Engineer: The target is a bacterial plasmid stabilization protein, or possibly one domain of it: MYKILIKKSAEKDIDGINEPYLSAIINDIESLKENPRNINVKKLVNKSNEYRLRVGDYRVLFFIEEEEKVIKISRVIHRKDAYK

The starting binder is a nanobody, numbered sequentially along its chain: QVQLQESGGGLVQPGGSLRLSCAASGLVPSILALSWYRQAPGKERELVATTRASGSGAQYADSVKGRFTISRDNAKNTVSLQMNSLKPEDTAVYYCNLLDIPGNVLQRYWGQGTQVTVSS

The predicted pose of the binder on its target:
Amino acid sequence: MYKILIKKSAEKDIDGINEPYLSAIINDIESLKENPRNINVKKLVNKSNEYRLRVGDYRVLFFIEEEEKVIKISRVIHRKDAYK
Amino acid sequence: QVQLQESGGGLVQPGGSLRLSCAASGLVPSILALSWYRQAPGKERELVATTRASGSGAQYADSVKGRFTISRDNAKNTVSLQMNSLKPEDTAVYYCNLLDIPGNVLQRYWGQGTQVTVSS
């Protein structure tokens, strides 16, 4: 199983997210422990180690450190803010 | 190590009230959320009520809005669920849940549960 680390940037993003969205996001992040490449995950184009998890209108950006079995959550952003 | 202990469950008649409490033992420095879940026989566990450490207010499942109130007592390190106007459909095992980020590592803790039975 993978360990989930929440980077400071993602902690700040999470502070701004209300329920019921936060609970849904955290549940789907936890599912990455067992399967970091499930149907809601896409690898980012032109990136070797970056992924995006879709949770409704939110996107969870993360990196996978395979050797250490660590998933680092870097951002949790609304799809409308994805181009900023 | 964090441990959660629920109390306050029991048997009550429809229309009655119960107050659940959840005490956290151990150090809990980075609480993200404290929540109550419930699980009825043959059903999946569902979120009932949650409160944020950031103070963004309480959120409730639609089925309990107006009847249940979650509250947190930081001095006692407890979270409570006041349940009024209870219905047979509220019968379930109620679980306390803590979501925490100790050392940037996401951790979820569960209590053992307390039974609530609403029956005439």

Where do they meet?

Analyst: The binder's CDR3 pairs backbone to backbone with a target strand at I4 and I6. Beside that strand, target helices offer hydrophobic I14, L22 and I26 and acidic E11, D15 and E30. The binder's CDR2 reaches the target loop from I17 to E19. All structures and changes in binding here come from prediction, not measurement.

Engineer: The first round makes R52G and S56N in the binder. R52 hydrogen-bonds to the target backbone at I14 and I17 and rests against L22, while S56 has no stable partner. What happens?

Analyst: The pair is predicted to be harmless, with no real gain, so the starting design stays. G52 only grazes the target, and binder L32 and T50 lose their contacts. N56 settles against target N18, which may offset those losses.

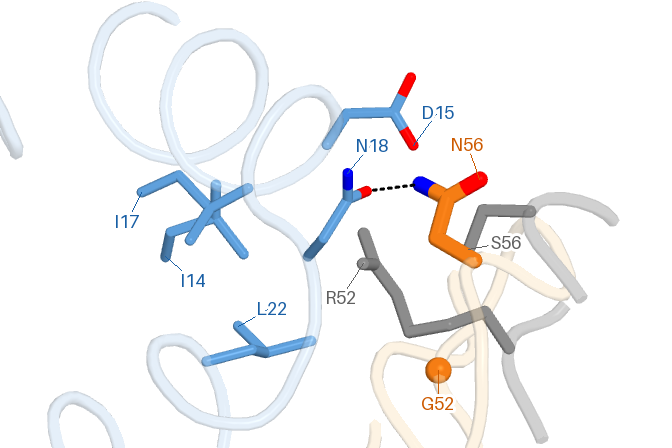
R52G and S56N near target I14, I17, N18 and L22, with old side chains gray, new ones orange and target residues blue. Only one of the repeated predictions is pictured each time, with dashes for its possible hydrogen bonds; the description keeps to bonds found in a majority of the models.

Engineer: What about L32F, S56P, L99I and L106V? L32 touches target I14, S56 is free, L99 touches target I26, and L106 lies against target I4 and I6, bonding to I4's backbone.

Analyst: Predicted affinity falls steeply. No reliable bound structure emerges, so contacts cannot show which replacement is responsible.

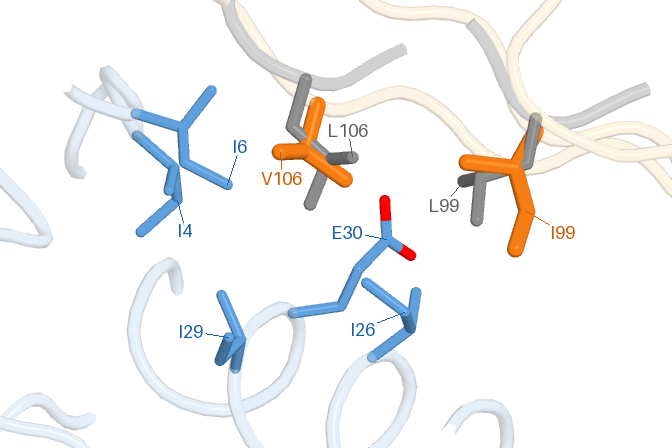
L106V and L99I near target I4, I6 and I26.

Engineer: And L106F alone, changing that same leucine on the target strand?

Analyst: It is predicted to be harmful. The binder's placement is again uncertain, but a rigid ring may fit less well than leucine between the target's strand and helix.

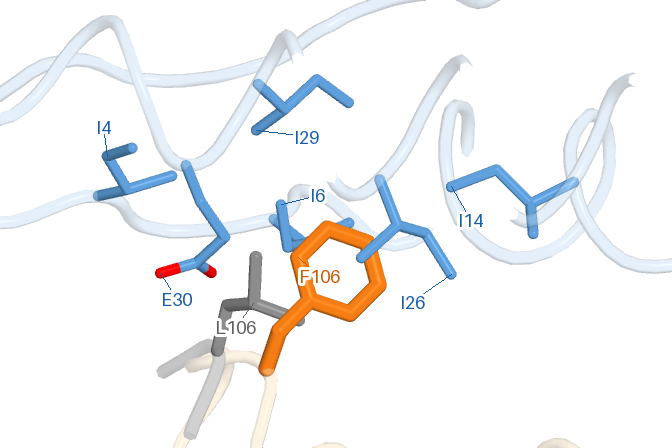
L106F near target I4, I6, I26 and I29.

Engineer: Next come A33I and N104G. A33 has no lasting contact, and N104 pairs its backbone with target I6.

Analyst: This is a better predicted binder and becomes the best design so far. I33 reaches target L22, and G104 keeps the backbone bond, though binder V105 leaves target L5. Added hydrophobic burial or an easier backbone fit could explain the gain; this round cannot separate them.

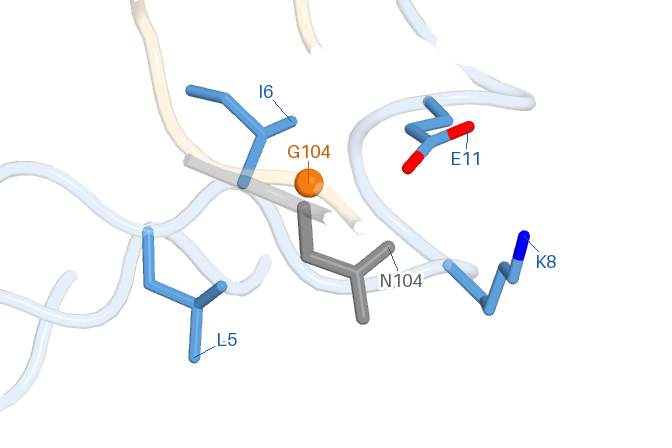
N104G near target L5, I6 and E11.

Engineer: On that design, what do S30H, S54K, S56D and G57S do? The serines have no steady partners, and G57 merely brushes target E19.

Analyst: They are predicted to boost binding, and all are carried forward. H30 hydrogen-bonds to target E11, K54 forms a salt bridge with target D15, and S57 meets target N18 and bonds to E19's backbone. D56 finds no partner. Idle positions probably help by complementing the site's polar, acidic rim.

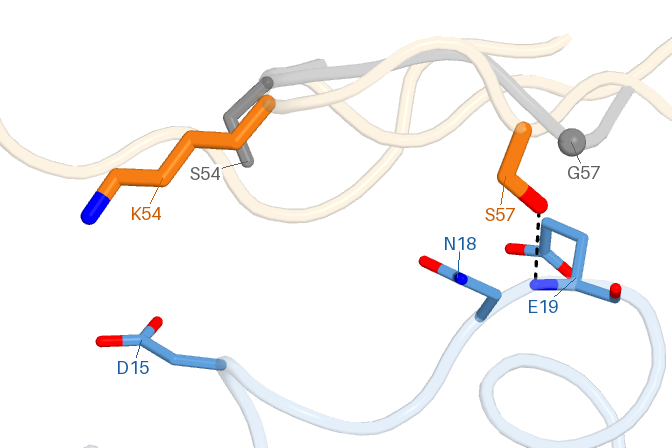
G57S and S54K near target D15, N18 and E19.

Engineer: Now S57T with L106F. S57 holds the target loop, and L106, still bonded to target I4, now lies against I4, I26 and E30.

Analyst: Predicted affinity falls. T57 loses the bond to target E19. F106 touches target I6, I26, I29 and E30 but gives up the I4 backbone bond, and binder R108 loses its salt bridge to target E30. The ring may push CDR3 out of place, consistent with its earlier result alone.

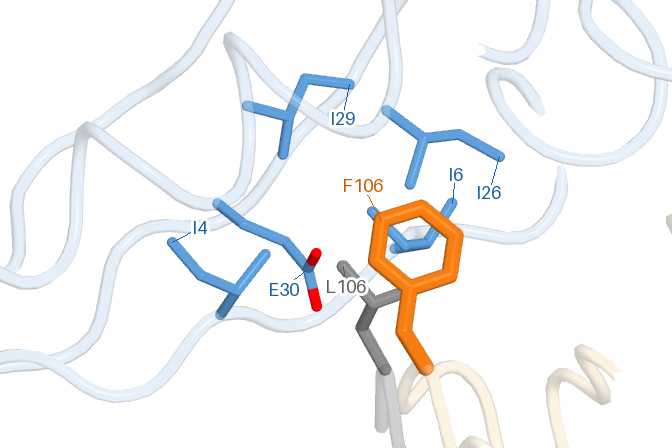
L106F near target I4, I6, I26, I29 and E30.

Engineer: How about L32P, R52S, S57K and V105Y? L32 touches target I14, R52 and S57 bond to the target backbone around the loop, and V105 touches target K3.

Analyst: That is a much poorer predicted binder. P32, S52 and K57 all lose steady contact, while Y105 adds target L5. A little more strand contact apparently cannot make up for releasing the helix and loop.

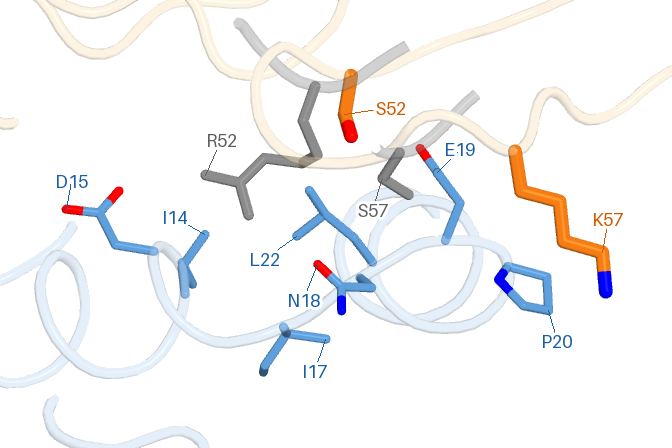
R52S and S57K near target I14, I17, N18 and E19.

Engineer: Consider R52Y, K54P, L106D and R108A. R52 and L106 bond to the target backbone, while K54 and R108 pair with target D15 and E30.

Analyst: The set is predicted to diminish binding sharply, and no dependable complex emerges. Removing positive charges that face acids, while putting aspartate among hydrophobic residues, is a plausible cause.

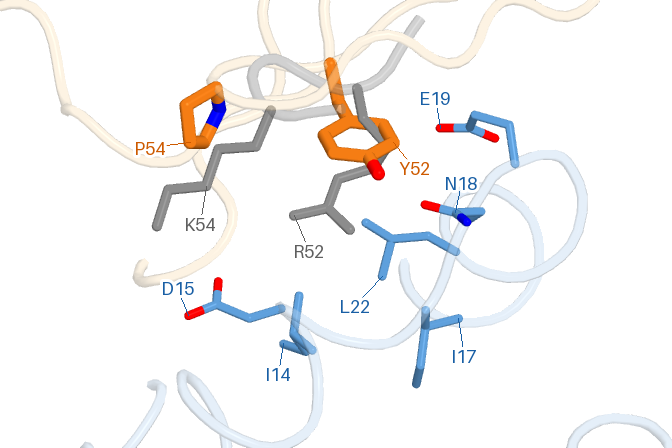
R52Y and K54P, overlaid on the earlier design's pose, near target I14, D15 and I17.

Engineer: What does I33F do alone? I33 currently sits against target L22 and S23.

Analyst: It makes a poorer predicted binder. F33 additionally reaches target E19 and I26, but binder L32, T50 and S57 lose their packing against the target. The larger side chain seems to gain contact at its neighbors' expense.

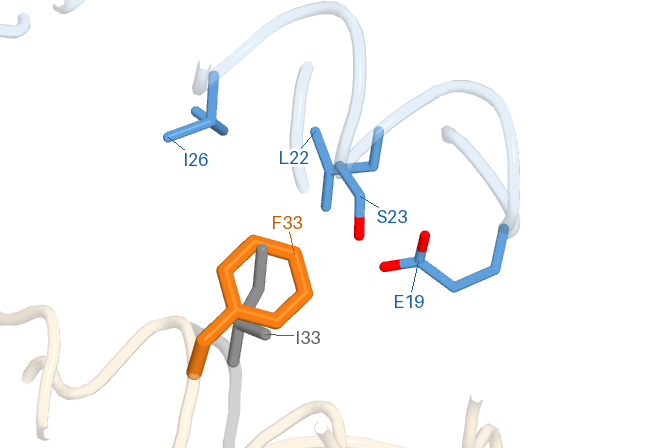
I33F near target E19, L22, S23 and I26.

Engineer: Take L32I, T51L, S57R and R108H. L32 touches target I14, T51 skims target E19, S57 bonds to E19's backbone, and R108 pairs with target E30.

Analyst: Together they are predicted to be harmful. I32 leaves target I14, L51 has no partner, and R57 keeps only target N18. H108 hydrogen-bonds to target E30, but histidine is mostly uncharged and the salt bridge goes. These losses likely outweigh small gains elsewhere.

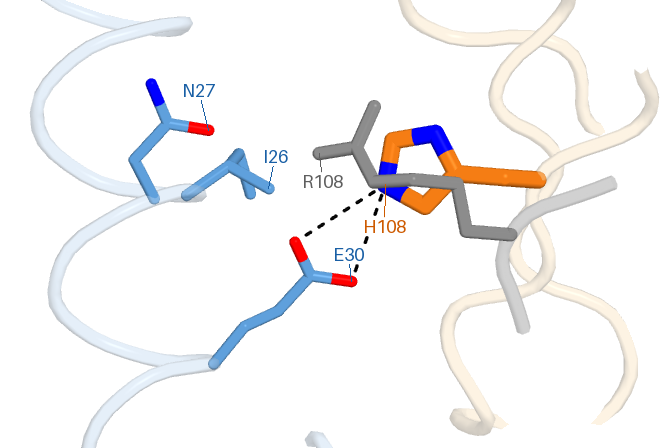
R108H near target I26, N27 and E30.

Engineer: And I33V, L99A, I101P and G103P? In order, the old residues touch target L22 and S23, I26, E11 and, faintly, L5.

Analyst: Predicted affinity falls a long way, with no trustworthy placement to inspect. The prolines might distort CDR3 where it approaches the strand, though the smaller side chains could also contribute.

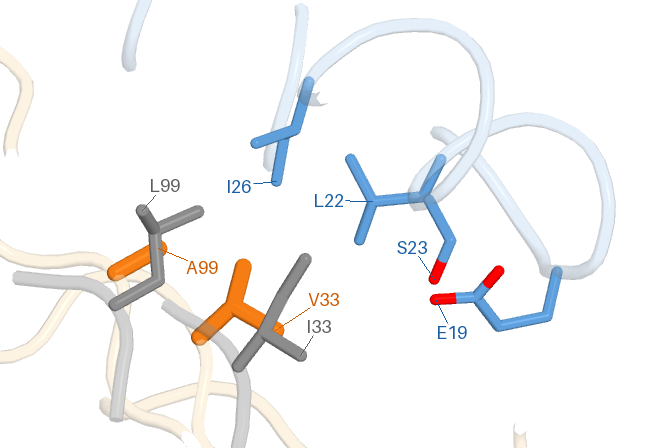
I33V and L99A near target L22, S23 and I26.

Engineer: This round has L32F, I33T, R52Y and G104N. L32 and I33 cover target I14 and L22, R52 bonds to the target backbone at I14 and I17, and G104 pairs with target I6.

Analyst: The combination is predicted to be very harmful. F32 touches target I14 and I26, and N104 keeps the pairing. However, T33 loses contact, and Y52 trades the backbone bonds for one to target S23. Weaker anchoring around target L22 is a likely cause.

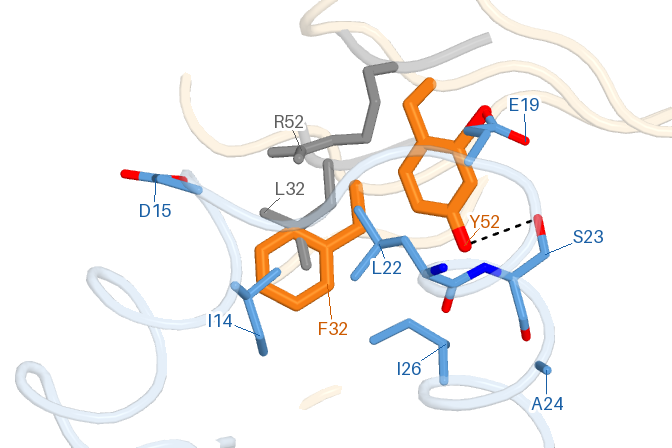
R52Y and L32F near target I14, E19, S23 and I26.

Engineer: What about R52G with D56N on the best design so far? R52 has those backbone bonds, and D56 has no regular partner.

Analyst: Here predicted affinity falls. G52 loses the bonds, and binder L32 leaves target I14. Unlike in the first round, N56 hardly reaches target N18, so there may be less compensation.

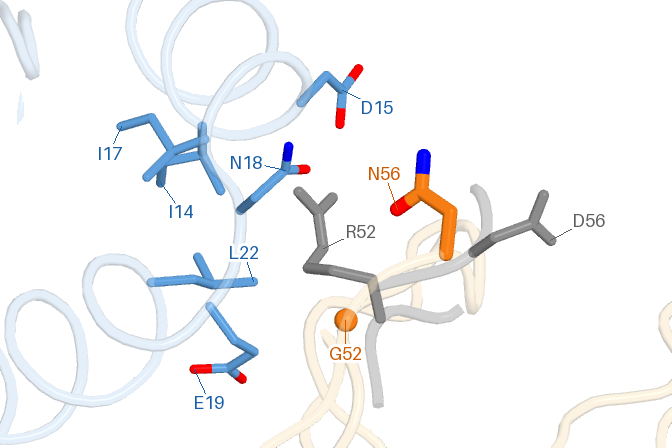
R52G and D56N near target I14, I17, N18 and L22.

Engineer: And R52W alone? Besides its backbone bonds, the arginine lies against target N18 and L22.

Analyst: It is a far poorer predicted binder. W52 rests on target I14, D15 and L22 without those bonds. Binder S57 lets go of the loop, and binder Q59 leaves target P20. Bulk apparently cannot substitute for arginine's hydrogen-bonding tip and may displace CDR2.

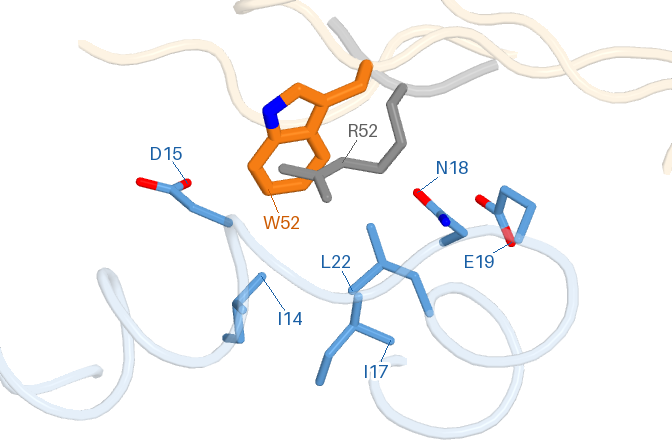
R52W near target I14, D15, I17 and L22.

Engineer: Next are L32F, R52M, Q59Y and G103M. L32 touches target I14, R52 bonds to the target backbone, Q59 meets target E19 and P20, and G103 grazes target L5.

Analyst: They are predicted to diminish binding. F32 loses contact, M52 only brushes target L22, Y59 keeps just target E19, and M103 adds nothing. Binder S57 also releases the loop. Methionine's side chain cannot donate hydrogen bonds, which probably contributes.

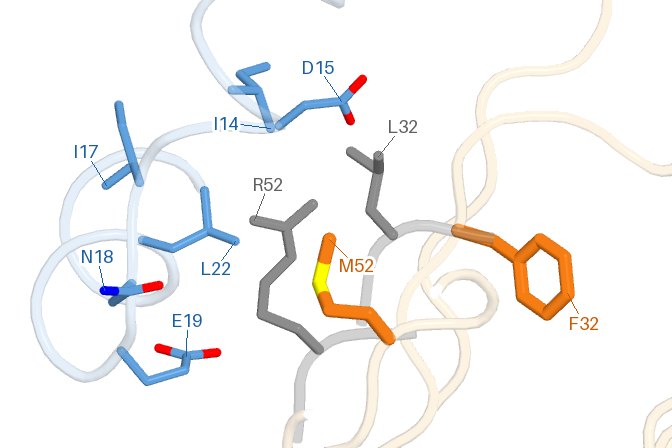
R52M and L32F near target I14, I17 and L22.

Engineer: How do H30S, T50V, G104K and L106M fare? H30 bonds to target E11, T50 touches target E19, and G104 and L106 pair with the target strand.

Analyst: Predicted affinity falls heavily. S30 loses its bond, but V50 keeps its contact, the strand pairing survives, K104 gains a salt bridge with target E11, and M106 touches more of the target. The contacts do not explain so large a drop.

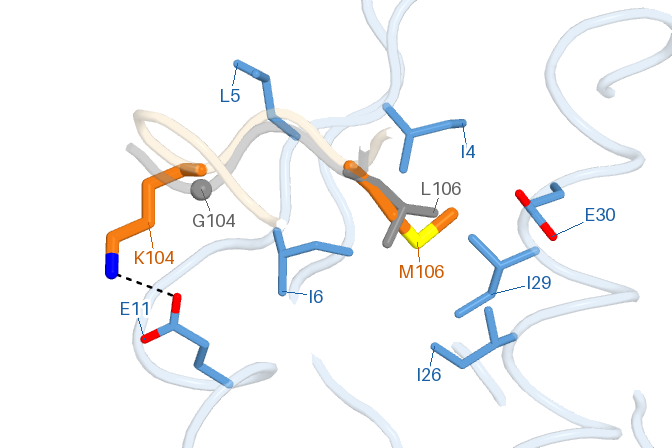
L106M and G104K near target I4, I6, E11 and I26.

Engineer: What about G104T by itself, where glycine bonds to the backbone of target I6?

Analyst: It is predicted to be strongly harmful. T104 only skims the strand and loses that bond, while binder I101 leaves target E11. Asparagine and lysine both keep the bond, so threonine's branching next to the backbone may be the obstacle.

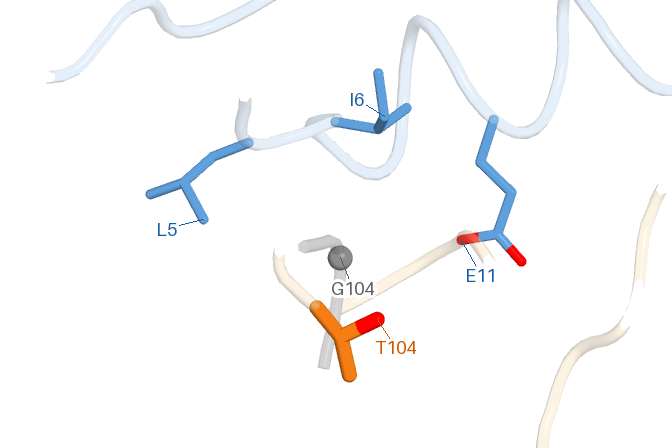
G104T near target L5, I6 and E11.

Engineer: Then L99V, where the leucine rests against target I26?

Analyst: Predicted affinity rises, making this the best design so far. V99 itself scarcely touches target I26, and binder L106 leaves target E30. Meanwhile, binder T50 gains a hydrogen bond to target E19, and binder R108 gains one to target N27. A shorter side chain may let the surfaces settle together, though both bonds also appear in poorer variants.

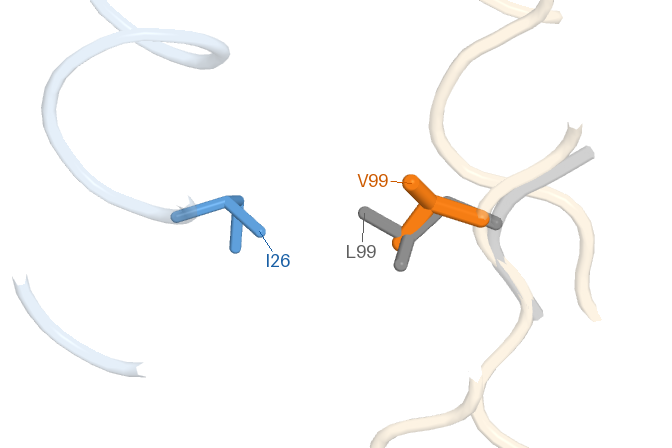
L99V near target I26.

Engineer: From there, what of G104S and R108F? G104 pairs with target I6, and R108 bonds to target N27 and forms the salt bridge with E30.

Analyst: The pair is predicted to be harmful. S104 keeps the backbone bond. F108 lies against target I26, N27 and E30 without arginine's polar links, and binder L106 leaves target I26. Losing the charge pair is a likely cause, though serine may share the blame.

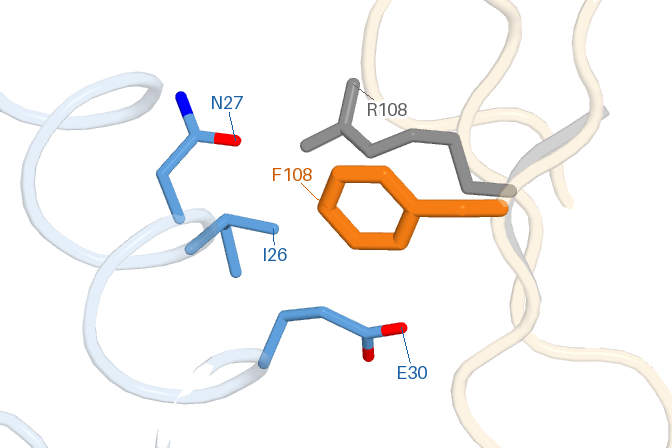
R108F near target I26, N27 and E30.

Engineer: Which design comes out best overall?

Analyst: The one carrying S30H, A33I, S54K, S56D, G57S, L99V and N104G. It is a far better predicted binder than the start, with a confidently modelled interface: QVQLQESGGGLVQPGGSLRLSCAASGLVPHILILSWYRQAPGKERELVATTRAKGDSAQYADSVKGRFTISRDNAKNTVSLQMNSLKPEDTAVYYCNLVDIPGGVLQRYWGQGTQVTVSS

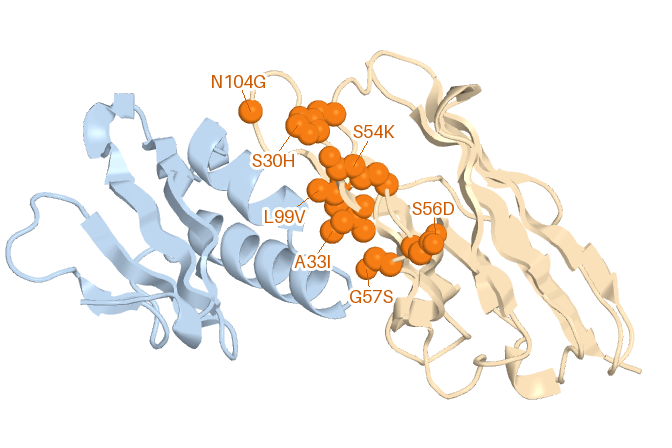
The whole final complex, with the target pale blue, the binder pale orange and side chains that differ from the start as orange spheres.

Engineer: So what does this target want from a binder?

Analyst: The predictions favor backbone pairing with the target strand, through binder G104 to target I6 and binder L106 to target I4. Medium-sized aliphatic side chains suit the hydrophobic patch: binder L32 on target I14, I33 on L22, and L106 on I4 and I26. At binder position 99, valine does better than leucine.

Around the rim, they favor positive charges and hydrogen-bond donors. Binder R52 holds the target backbone at I14 and I17, K54 pairs with target D15, and R108 with target E30. Small polar binder residues T50 and S57 bond to target E19. Several of these preferences rest on grouped replacements, and binder H30's bond to target E11 is not among the final design's contacts.

The predictions disfavor phenylalanine at binder positions 33 and 106, tryptophan at 52 and threonine at 104. More tentatively, they disfavor giving up either arginine, R52 or R108. Extra contact from a bigger side chain tends not to pay when it costs a backbone bond or dislodges a neighbor.